# Minibinder edits against a glycosyl transferase family 28 C-terminal domain-containing protein

The target was a glycosyl transferase family 28 C-terminal domain-containing protein from unclassified Bacteroidota.

Target sequence: MDIYRNVAVISGLEPHRTILQERLLKLFARKAEKSLIVEGKPADTVRHRQIYGVDVVSHLDDTDLAFVLQNADNIYCRSGYSTLMDLYALGINRATLIPTPGQTEQEYLAEYFANKGFEVMKQWEV

Starting binder sequence: MKIYLLRVRLKDGETLKILVIEEDGVYEFPFAYREGGPPKFHIERARDFEDIRRKLSEIVDVESIEIIAEVDRN

The predicted pose of the binder on its target:
Amino acid sequence: MDIYRNVAVISGLEPHRTILQERLLKLFARKAEKSLIVEGKPADTVRHRQIYGVDVVSHLDDTDLAFVLQNADNIYCRSGYSTLMDLYALGINRATLIPTPGQTEQEYLAEYFANKGFEVMKQWEV
Amino acid sequence: MKIYLLRVRLKDGETLKILVIEEDGVYEFPFAYREGGPPKFHIERARDFEDIRRKLSEIVDVESIEIIAEVDRN
């Protein structure tokens, strides 16, 4: 598994999953450092492709996901309970949380963790 | 501070994961739970793990609580 300076782990339902992916793809395409987007689309076959120099994978198993997150400089993800638990379980204390618009739980969790040193961006600000 | 990941087993067989953040003897746990409707968000504070169980039991029917991960952030 390669090391990526910028990593996004996307989760949740459409259309917001795709909207966030497209915004992060544009953001990452401008960066000089190697970047990865994990689509949050589990299936029988892992799909890997490159778009404008950004690696995009459908999903990662737990071992590979832990590796890419623990070696990243910049992490972008939703502010869901499971995602936040995974970050803390891996000892990760740096991420930009992007709550799903209209998902009250994610919005409250993002506000809570902003006071704990995480960055927060609204989806339209990405 | 210390961060704990709890697995909470409910009497109906459902399980939940809960983050607990401990700082200076104060345990804080943001918690959301859905029971037949939109999820409701709670931020609770406790003195110790026994107090966490008591406060969780006011919201959900707790059968057991297990610490499955712990991180010490300095």

All structures and binding changes here come from computational predictions of each variant's interface, not from measurements.

## P30K/F31Y

P30K/F31Y ranked about level with the starting design, which stayed the running best. The edits added a positive charge and a hydroxyl to binder strand 3, but neither design could be placed reliably on the target, leaving no contacts to compare.

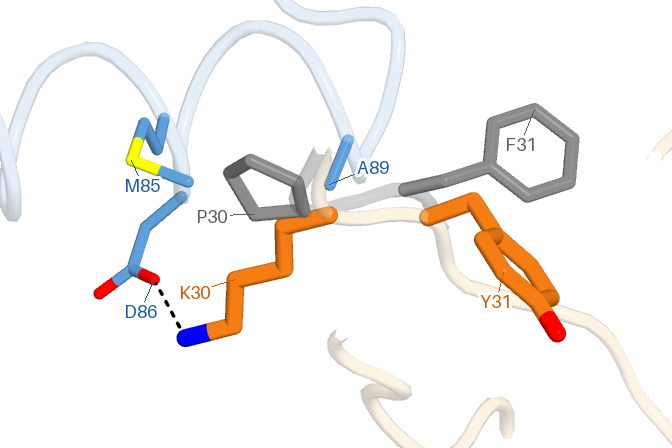
P30K/F31Y, with old side chains in gray, new ones in orange, and target Met85, Asp86 and Ala89 in blue. Only one of the repeated predictions is pictured each time, with dashes for its possible hydrogen bonds; the text goes by what most predictions agree on, which may be fewer bonds.

## I18T/A69Y

I18T/A69Y was a poorer predicted binder than the starting design and was dropped. It put a small polar residue in binder strand 2 and a bulky aromatic one in strand 5. The binding mode remained uncertain, so contacts could not explain the decline.

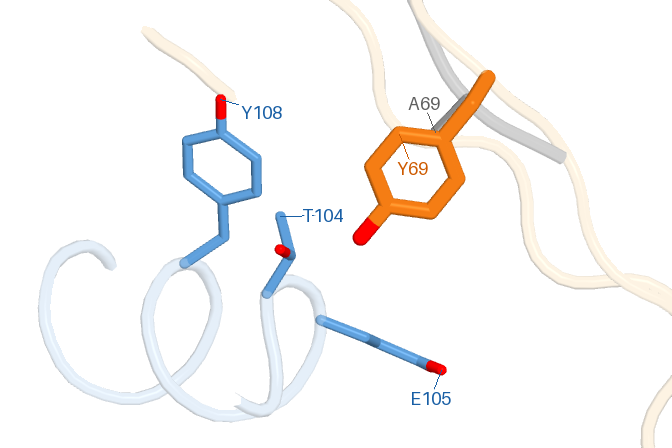
A69Y with target Thr104, Glu105 and Tyr108.

## A32M/F41L/R73Q

A32M/F41L/R73Q ranked far better and became the running best. The binder now took a defined position. Its Met32 in strand 3 lay against target Thr104 and Tyr108, its Leu41 in strand 4 against target Tyr108 and Glu111, and its loop residue Gln73 against target Tyr88. Flexible nonpolar side chains may have suited the Tyr108 ring, although no edit could be credited alone.

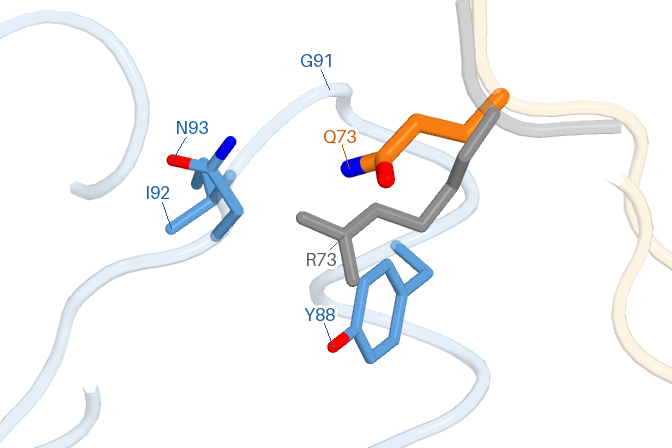
R73Q with target Tyr88, Gly91, Ile92 and Asn93.

## K2R/I43V/I65V

K2R/I43V/I65V was expected to enhance affinity and was carried forward. In binder strand 4, Val43 met target Tyr112 just as the larger isoleucine had. Binder positions 2 and 65, in strands 1 and 5, had no consistent target partner before or after. The contacts offered no clear reason for the gain.

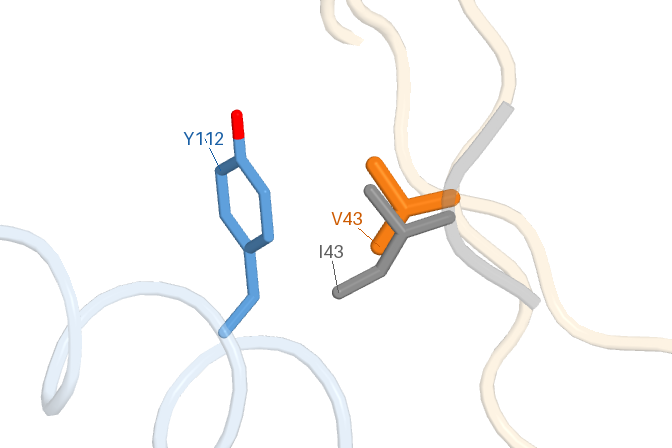
I43V with target Tyr112.

## P30A/L41E/V71E

P30A/L41E/V71E ranked far worse than the running best and was discarded. Binder Pro30 had rested on target Tyr112, binder Leu41 on target Tyr108, Glu111 and Tyr112, and binder Val71 on target Tyr88 and Ala89. The variant had no reliable placement. Burying glutamates against these largely nonpolar patches was probably costly, and target Glu111 may have repelled the new Glu41.

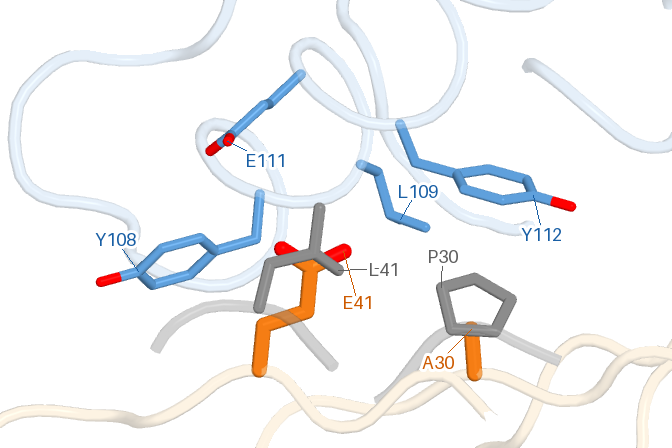
L41E and P30A with target Tyr108, Leu109, Glu111 and Tyr112.

## K17F/K40L/Q73N

A much poorer predicted binder resulted from K17F/K40L/Q73N, and it was not kept. Binder Lys17 in strand 2 had contacted target Tyr81, including through a backbone hydrogen bond, while binder Gln73 had touched target Tyr88 and Gly91. Binder Lys40 had no regular partner. The binding mode became uncertain, perhaps because a rigid ring fitted poorly at position 17 or asparagine lacked glutamine's reach.

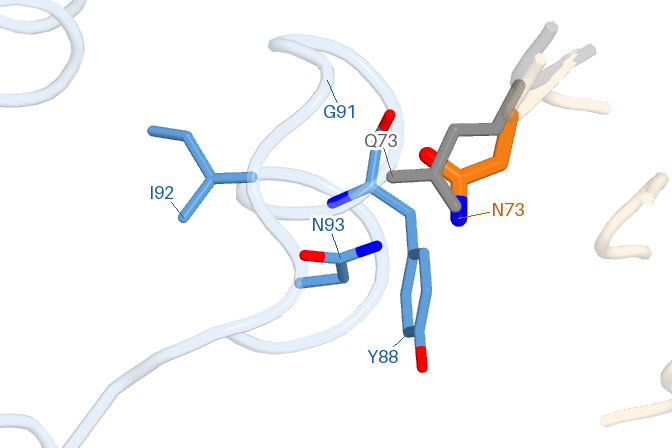
Q73N with target Tyr88, Gly91, Ile92 and Asn93.

## E28M/K40F

E28M/K40F was expected to reduce affinity sharply and was set aside. Binder Glu28 in strand 3 had formed a hydrogen bond with target Tyr112 and a salt bridge with target Lys116. Methionine could replace neither, and the variant no longer docked convincingly. Losing the carboxylate seemed the likelier cause, since binder position 40 had made no lasting contact.

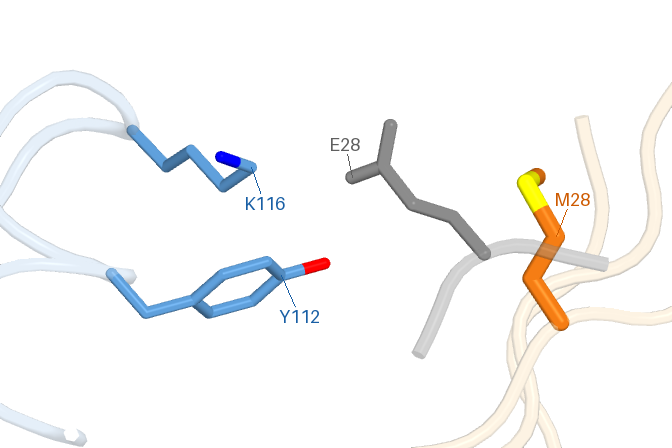
E28M with target Tyr112 and Lys116.

## L5D/E28M/V71S

L5D/E28M/V71S ranked far worse, leaving the running best unchanged. Besides removing the binder's Glu28 carboxylate again, it put a charge in strand 1 where Leu5 had met target Tyr81 and Met85. Serine also offered less nonpolar surface than binder Val71 to target Tyr88 and Ala89. Any of these changes could have explained why no dependable pose emerged.

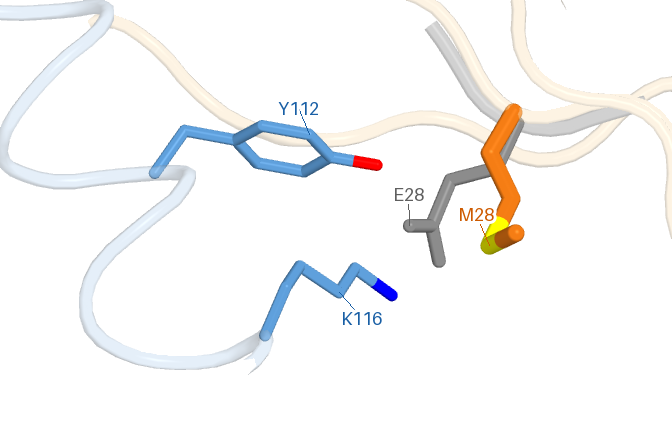
E28M beside target Tyr112 and Lys116.

## I21F/P30I

I21F/P30I was a better predicted binder and became the running best. In binder strand 2, Ile21 had touched target Tyr112 and Phe113, whereas Phe21 lay against Tyr112 and Lys116. Binder Ile30 kept proline's contact with target Tyr112 and added a backbone hydrogen bond to target Tyr81. Replacing proline frees a backbone NH, which may have helped, though the edits were not separated.

The pose also shifted. Binder Lys17 and Leu19 reached target Met85, and binder Leu5 traded target Tyr81 for Ala89. Binder Met1 and Ile3 left target Tyr88 and Met85, respectively.

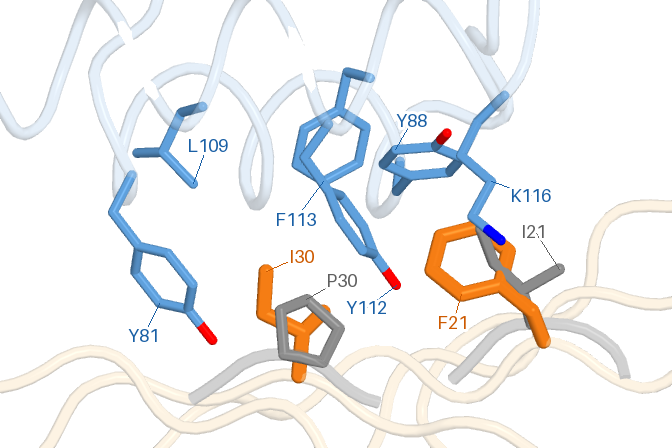
I21F/P30I with target Tyr81, Tyr112, Phe113 and Lys116.

## I3T/I18V/E22P

I3T/I18V/E22P ranked better, and all three edits were retained. Binder Thr3 met target Tyr88 as isoleucine had, binder position 18 still only grazed target Tyr81, and binder position 22 stayed out of regular contact.

The benefit may have been indirect. Binder Glu23 gained a salt bridge to target Lys116, and binder Ile30 and Ala69 reached target Phe113 and Ala89, respectively. Meanwhile, binder Gln73 lost hydrogen bonds to target Asn93 and the Lys116 backbone.

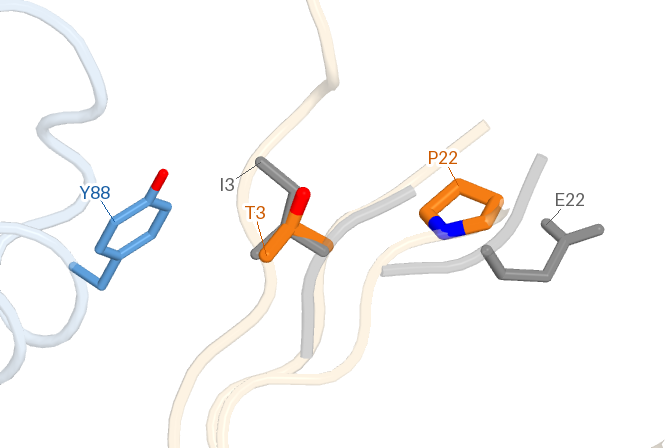
I3T and E22P with target Tyr88.

## L5E/L19E/F21Y

L5E/L19E/F21Y was expected to reduce affinity greatly and was dropped. Binder Leu5 had touched target Ala89, binder Leu19 had nestled among target Met85, Tyr88 and Phe113, and binder Phe21 had met target Tyr112 and Lys116. The variant's position was unresolved. Charges facing a hydrophobic patch were a plausible cause, although the added hydroxyl at position 21 may have contributed.

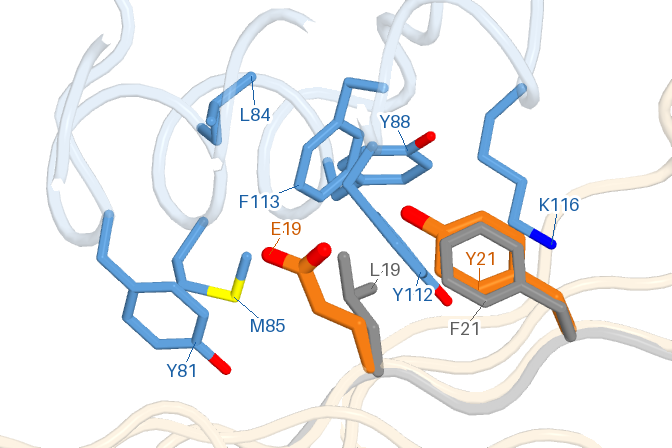
F21Y and L19E with target Met85, Tyr88, Tyr112, Phe113 and Lys116.

## L19Y/E28Y/A69G

L19Y/E28Y/A69G ranked far worse and was not adopted. No trustworthy pose remained. Tyrosine at binder position 19 may have crowded target Met85, Tyr88 and Phe113, while at position 28 it could not form the salt bridge with target Lys116. Glycine removed the binder's Ala69 methyl group near target Ala89 and may have loosened strand 5.

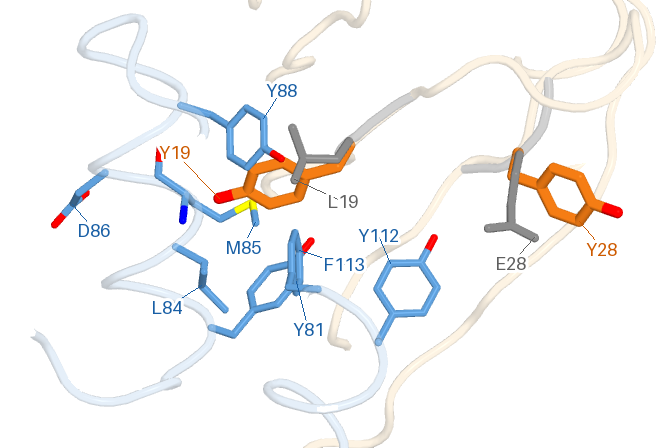
L19Y and E28Y with target Met85, Tyr88, Tyr112 and Phe113.

## E14S/V60I/A69N

With E14S/V60I/A69N, predicted affinity was essentially unchanged, and the running best stood. Binder Asn69 exchanged alanine's nonpolar contact with target Ala89 for hydrogen bonds to the backbone of target Tyr88 and Ala89, apparently an even trade. Binder positions 14 and 60 had no persistent target contact in either design.

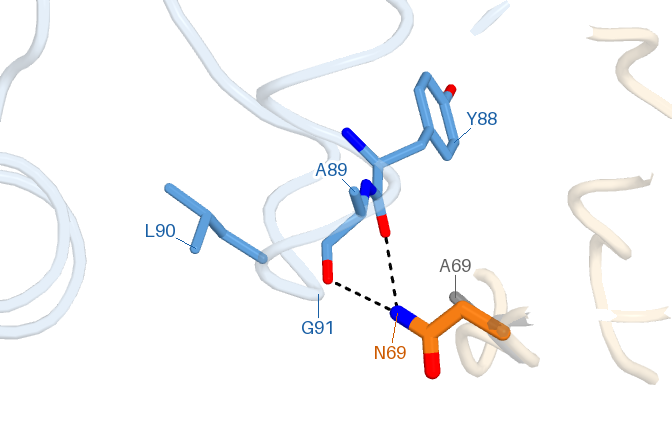
A69N with target Tyr88, Ala89, Leu90 and Gly91.

## L5M/V18I/L19M

L5M/V18I/L19M was a far poorer predicted binder and was discarded. Binder Met5 reached target Met85 and Tyr88 as well as Ala89, but binder Met19 lost leucine's contact with target Phe113. Binder position 18 still only brushed target Tyr81.

Binder Phe21 gained target Tyr88, while binder Thr3, Ala69 and Val71 lost target Tyr88, Ala89 and Gly91, respectively. All the edits were hydrophobic swaps, suggesting that side-chain shape also mattered here.

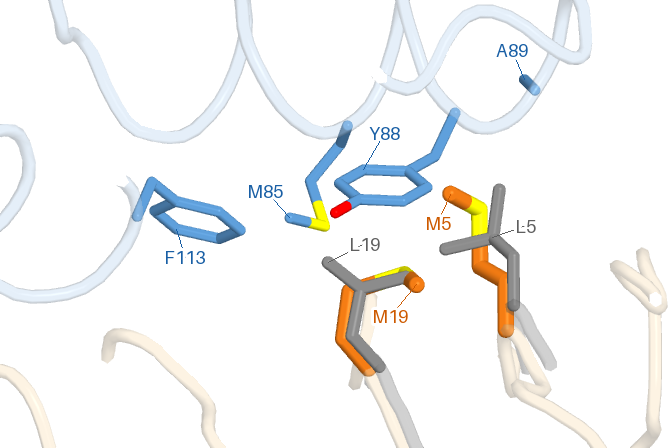
L19M and L5M with target Met85, Tyr88, Ala89 and Phe113.

## F21R/E28Q/M32I

F21R/E28Q/M32I ranked far worse and was not kept. The variant could not be placed with confidence. Binder Phe21 and Glu28 had both engaged target Tyr112 and Lys116, so adding a positive charge while removing a negative one probably disfavored the approach to that lysine. Branched Ile32 may also have lacked the reach of binder Met32 toward target Tyr81 and Glu105.

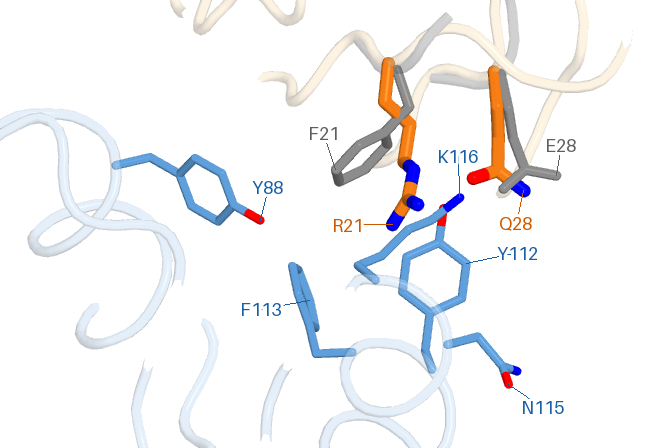
F21R and E28Q with target Tyr112, Phe113 and Lys116.

## P39T/A69N

P39T/A69N ranked about the same as the running best and did not replace it. The binder's loop residue Pro39 had only skimmed target Glu105, and threonine made no stable contact. Binder Asn69 again hydrogen-bonded to the backbone of target Tyr88 and Ala89, with no evident advantage over alanine.

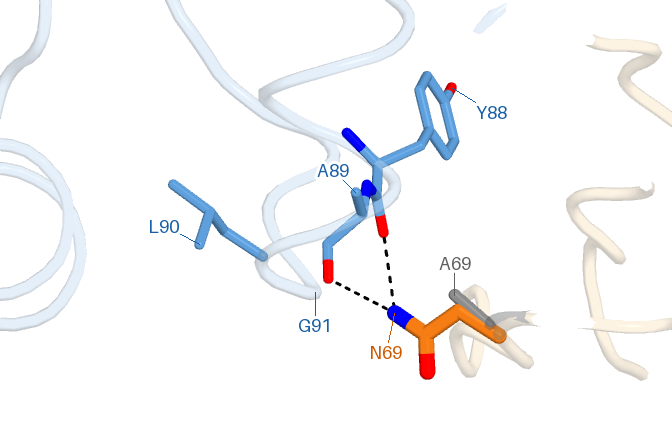
A69N beside target Tyr88, Ala89, Leu90 and Gly91.

## L19F/F21Q

L19F/F21Q was expected to reduce affinity by a large margin and was set aside. Binder Phe19 kept leucine's partners and added target Tyr112, while binder Gln21 hydrogen-bonded to target Tyr112 and Lys116. Binder Leu5 gained target Met85, and binder Lys17 formed a salt bridge with target Asp86.

However, binder Glu28 lost its salt bridge to target Lys116, and binder Thr3 and Leu41 lost target Tyr88 and Tyr81, respectively. The new contacts apparently did not make up for these losses and the missing ring at position 21.

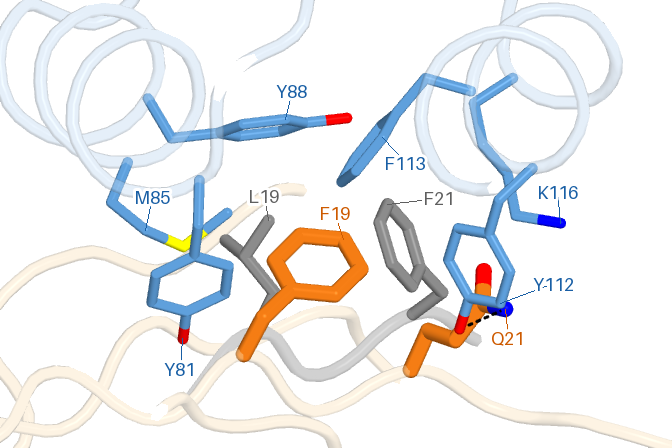
L19F/F21Q with target Met85, Tyr88, Tyr112, Phe113 and Lys116.

## F31V/L41V/A69M

F31V/L41V/A69M was a much poorer predicted binder and was dropped. Binder Leu41 had spanned target Tyr81, Tyr108 and Leu109, but the shorter valine reached only Tyr108. Binder Val31 lost phenylalanine's faint contact with target Tyr81, and binder Met69 met target Met85 instead of Ala89.

The binder shifted, its Leu5, Lys17 and Leu19 losing target Ala89, Met85 and Tyr88, respectively, while its Thr3, Leu19 and Met32 found new partners. Less reach at position 41 or more bulk at 69 may have disturbed the fit.

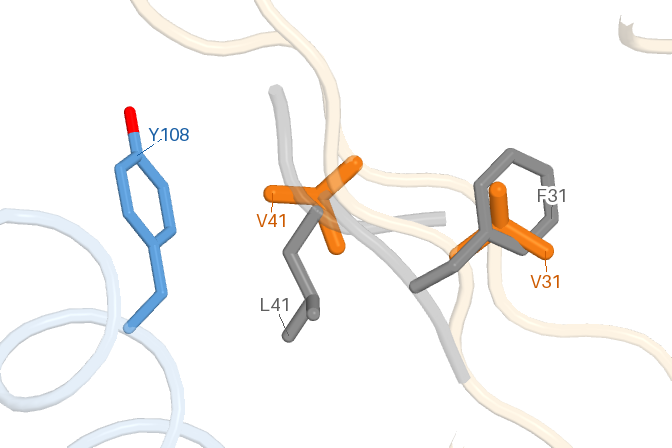
L41V and F31V with target Tyr108.

## The overall best design

The best design came from the I3T/I18V/E22P variant and ranked far better than the start. In full, it carried K2R/I3T/I18V/I21F/E22P/P30I/A32M/F41L/I43V/I65V/R73Q.

Final binder sequence: MRTYLLRVRLKDGETLKVLVFPEDGVYEFIFMYREGGPPKLHVERARDFEDIRRKLSEIVDVESVEIIAEVDQN

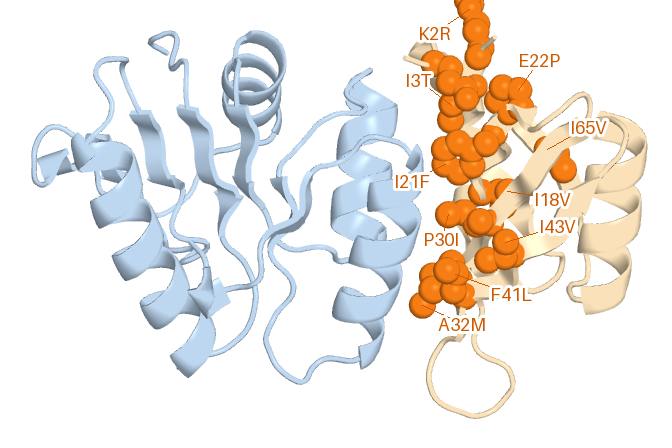
The final complex, with the target in pale blue, the binder in pale orange, and side chains that differ from the start as orange spheres.

## What this target wants from a binder

The predictions favored a largely hydrophobic sheet laid across the target's helices, though grouped edits make each positional preference an inference. At the center, they favored binder Leu19 against target Met85, Tyr88 and Phe113, with binder Phe21, Ile30 and Val43 around target Tyr112. Nonpolar side chains with enough reach, binder Met32 and Leu41, together covered target Tyr81, Glu105, Tyr108 and Leu109. Binder Thr3, Leu5, Ala69 and Val71 lined the region around target Tyr88 and Ala89, with asparagine tolerated at 69.

The favored polar contacts were salt bridges from binder Glu23 and Glu28 to target Lys116, with Glu28 also hydrogen-bonding to target Tyr112. Backbone hydrogen bonds joined binder Lys17 and Ile30 to target Tyr81, and binder Asp72 to target Asn93.

The predictions disfavored variants that put acids at binder positions 5, 19, 41 or 71, removed Glu28, made position 21 more polar, or shortened Leu41. Every variant that replaced binder Leu19 ranked far worse, even when the replacement was hydrophobic or made additional contacts.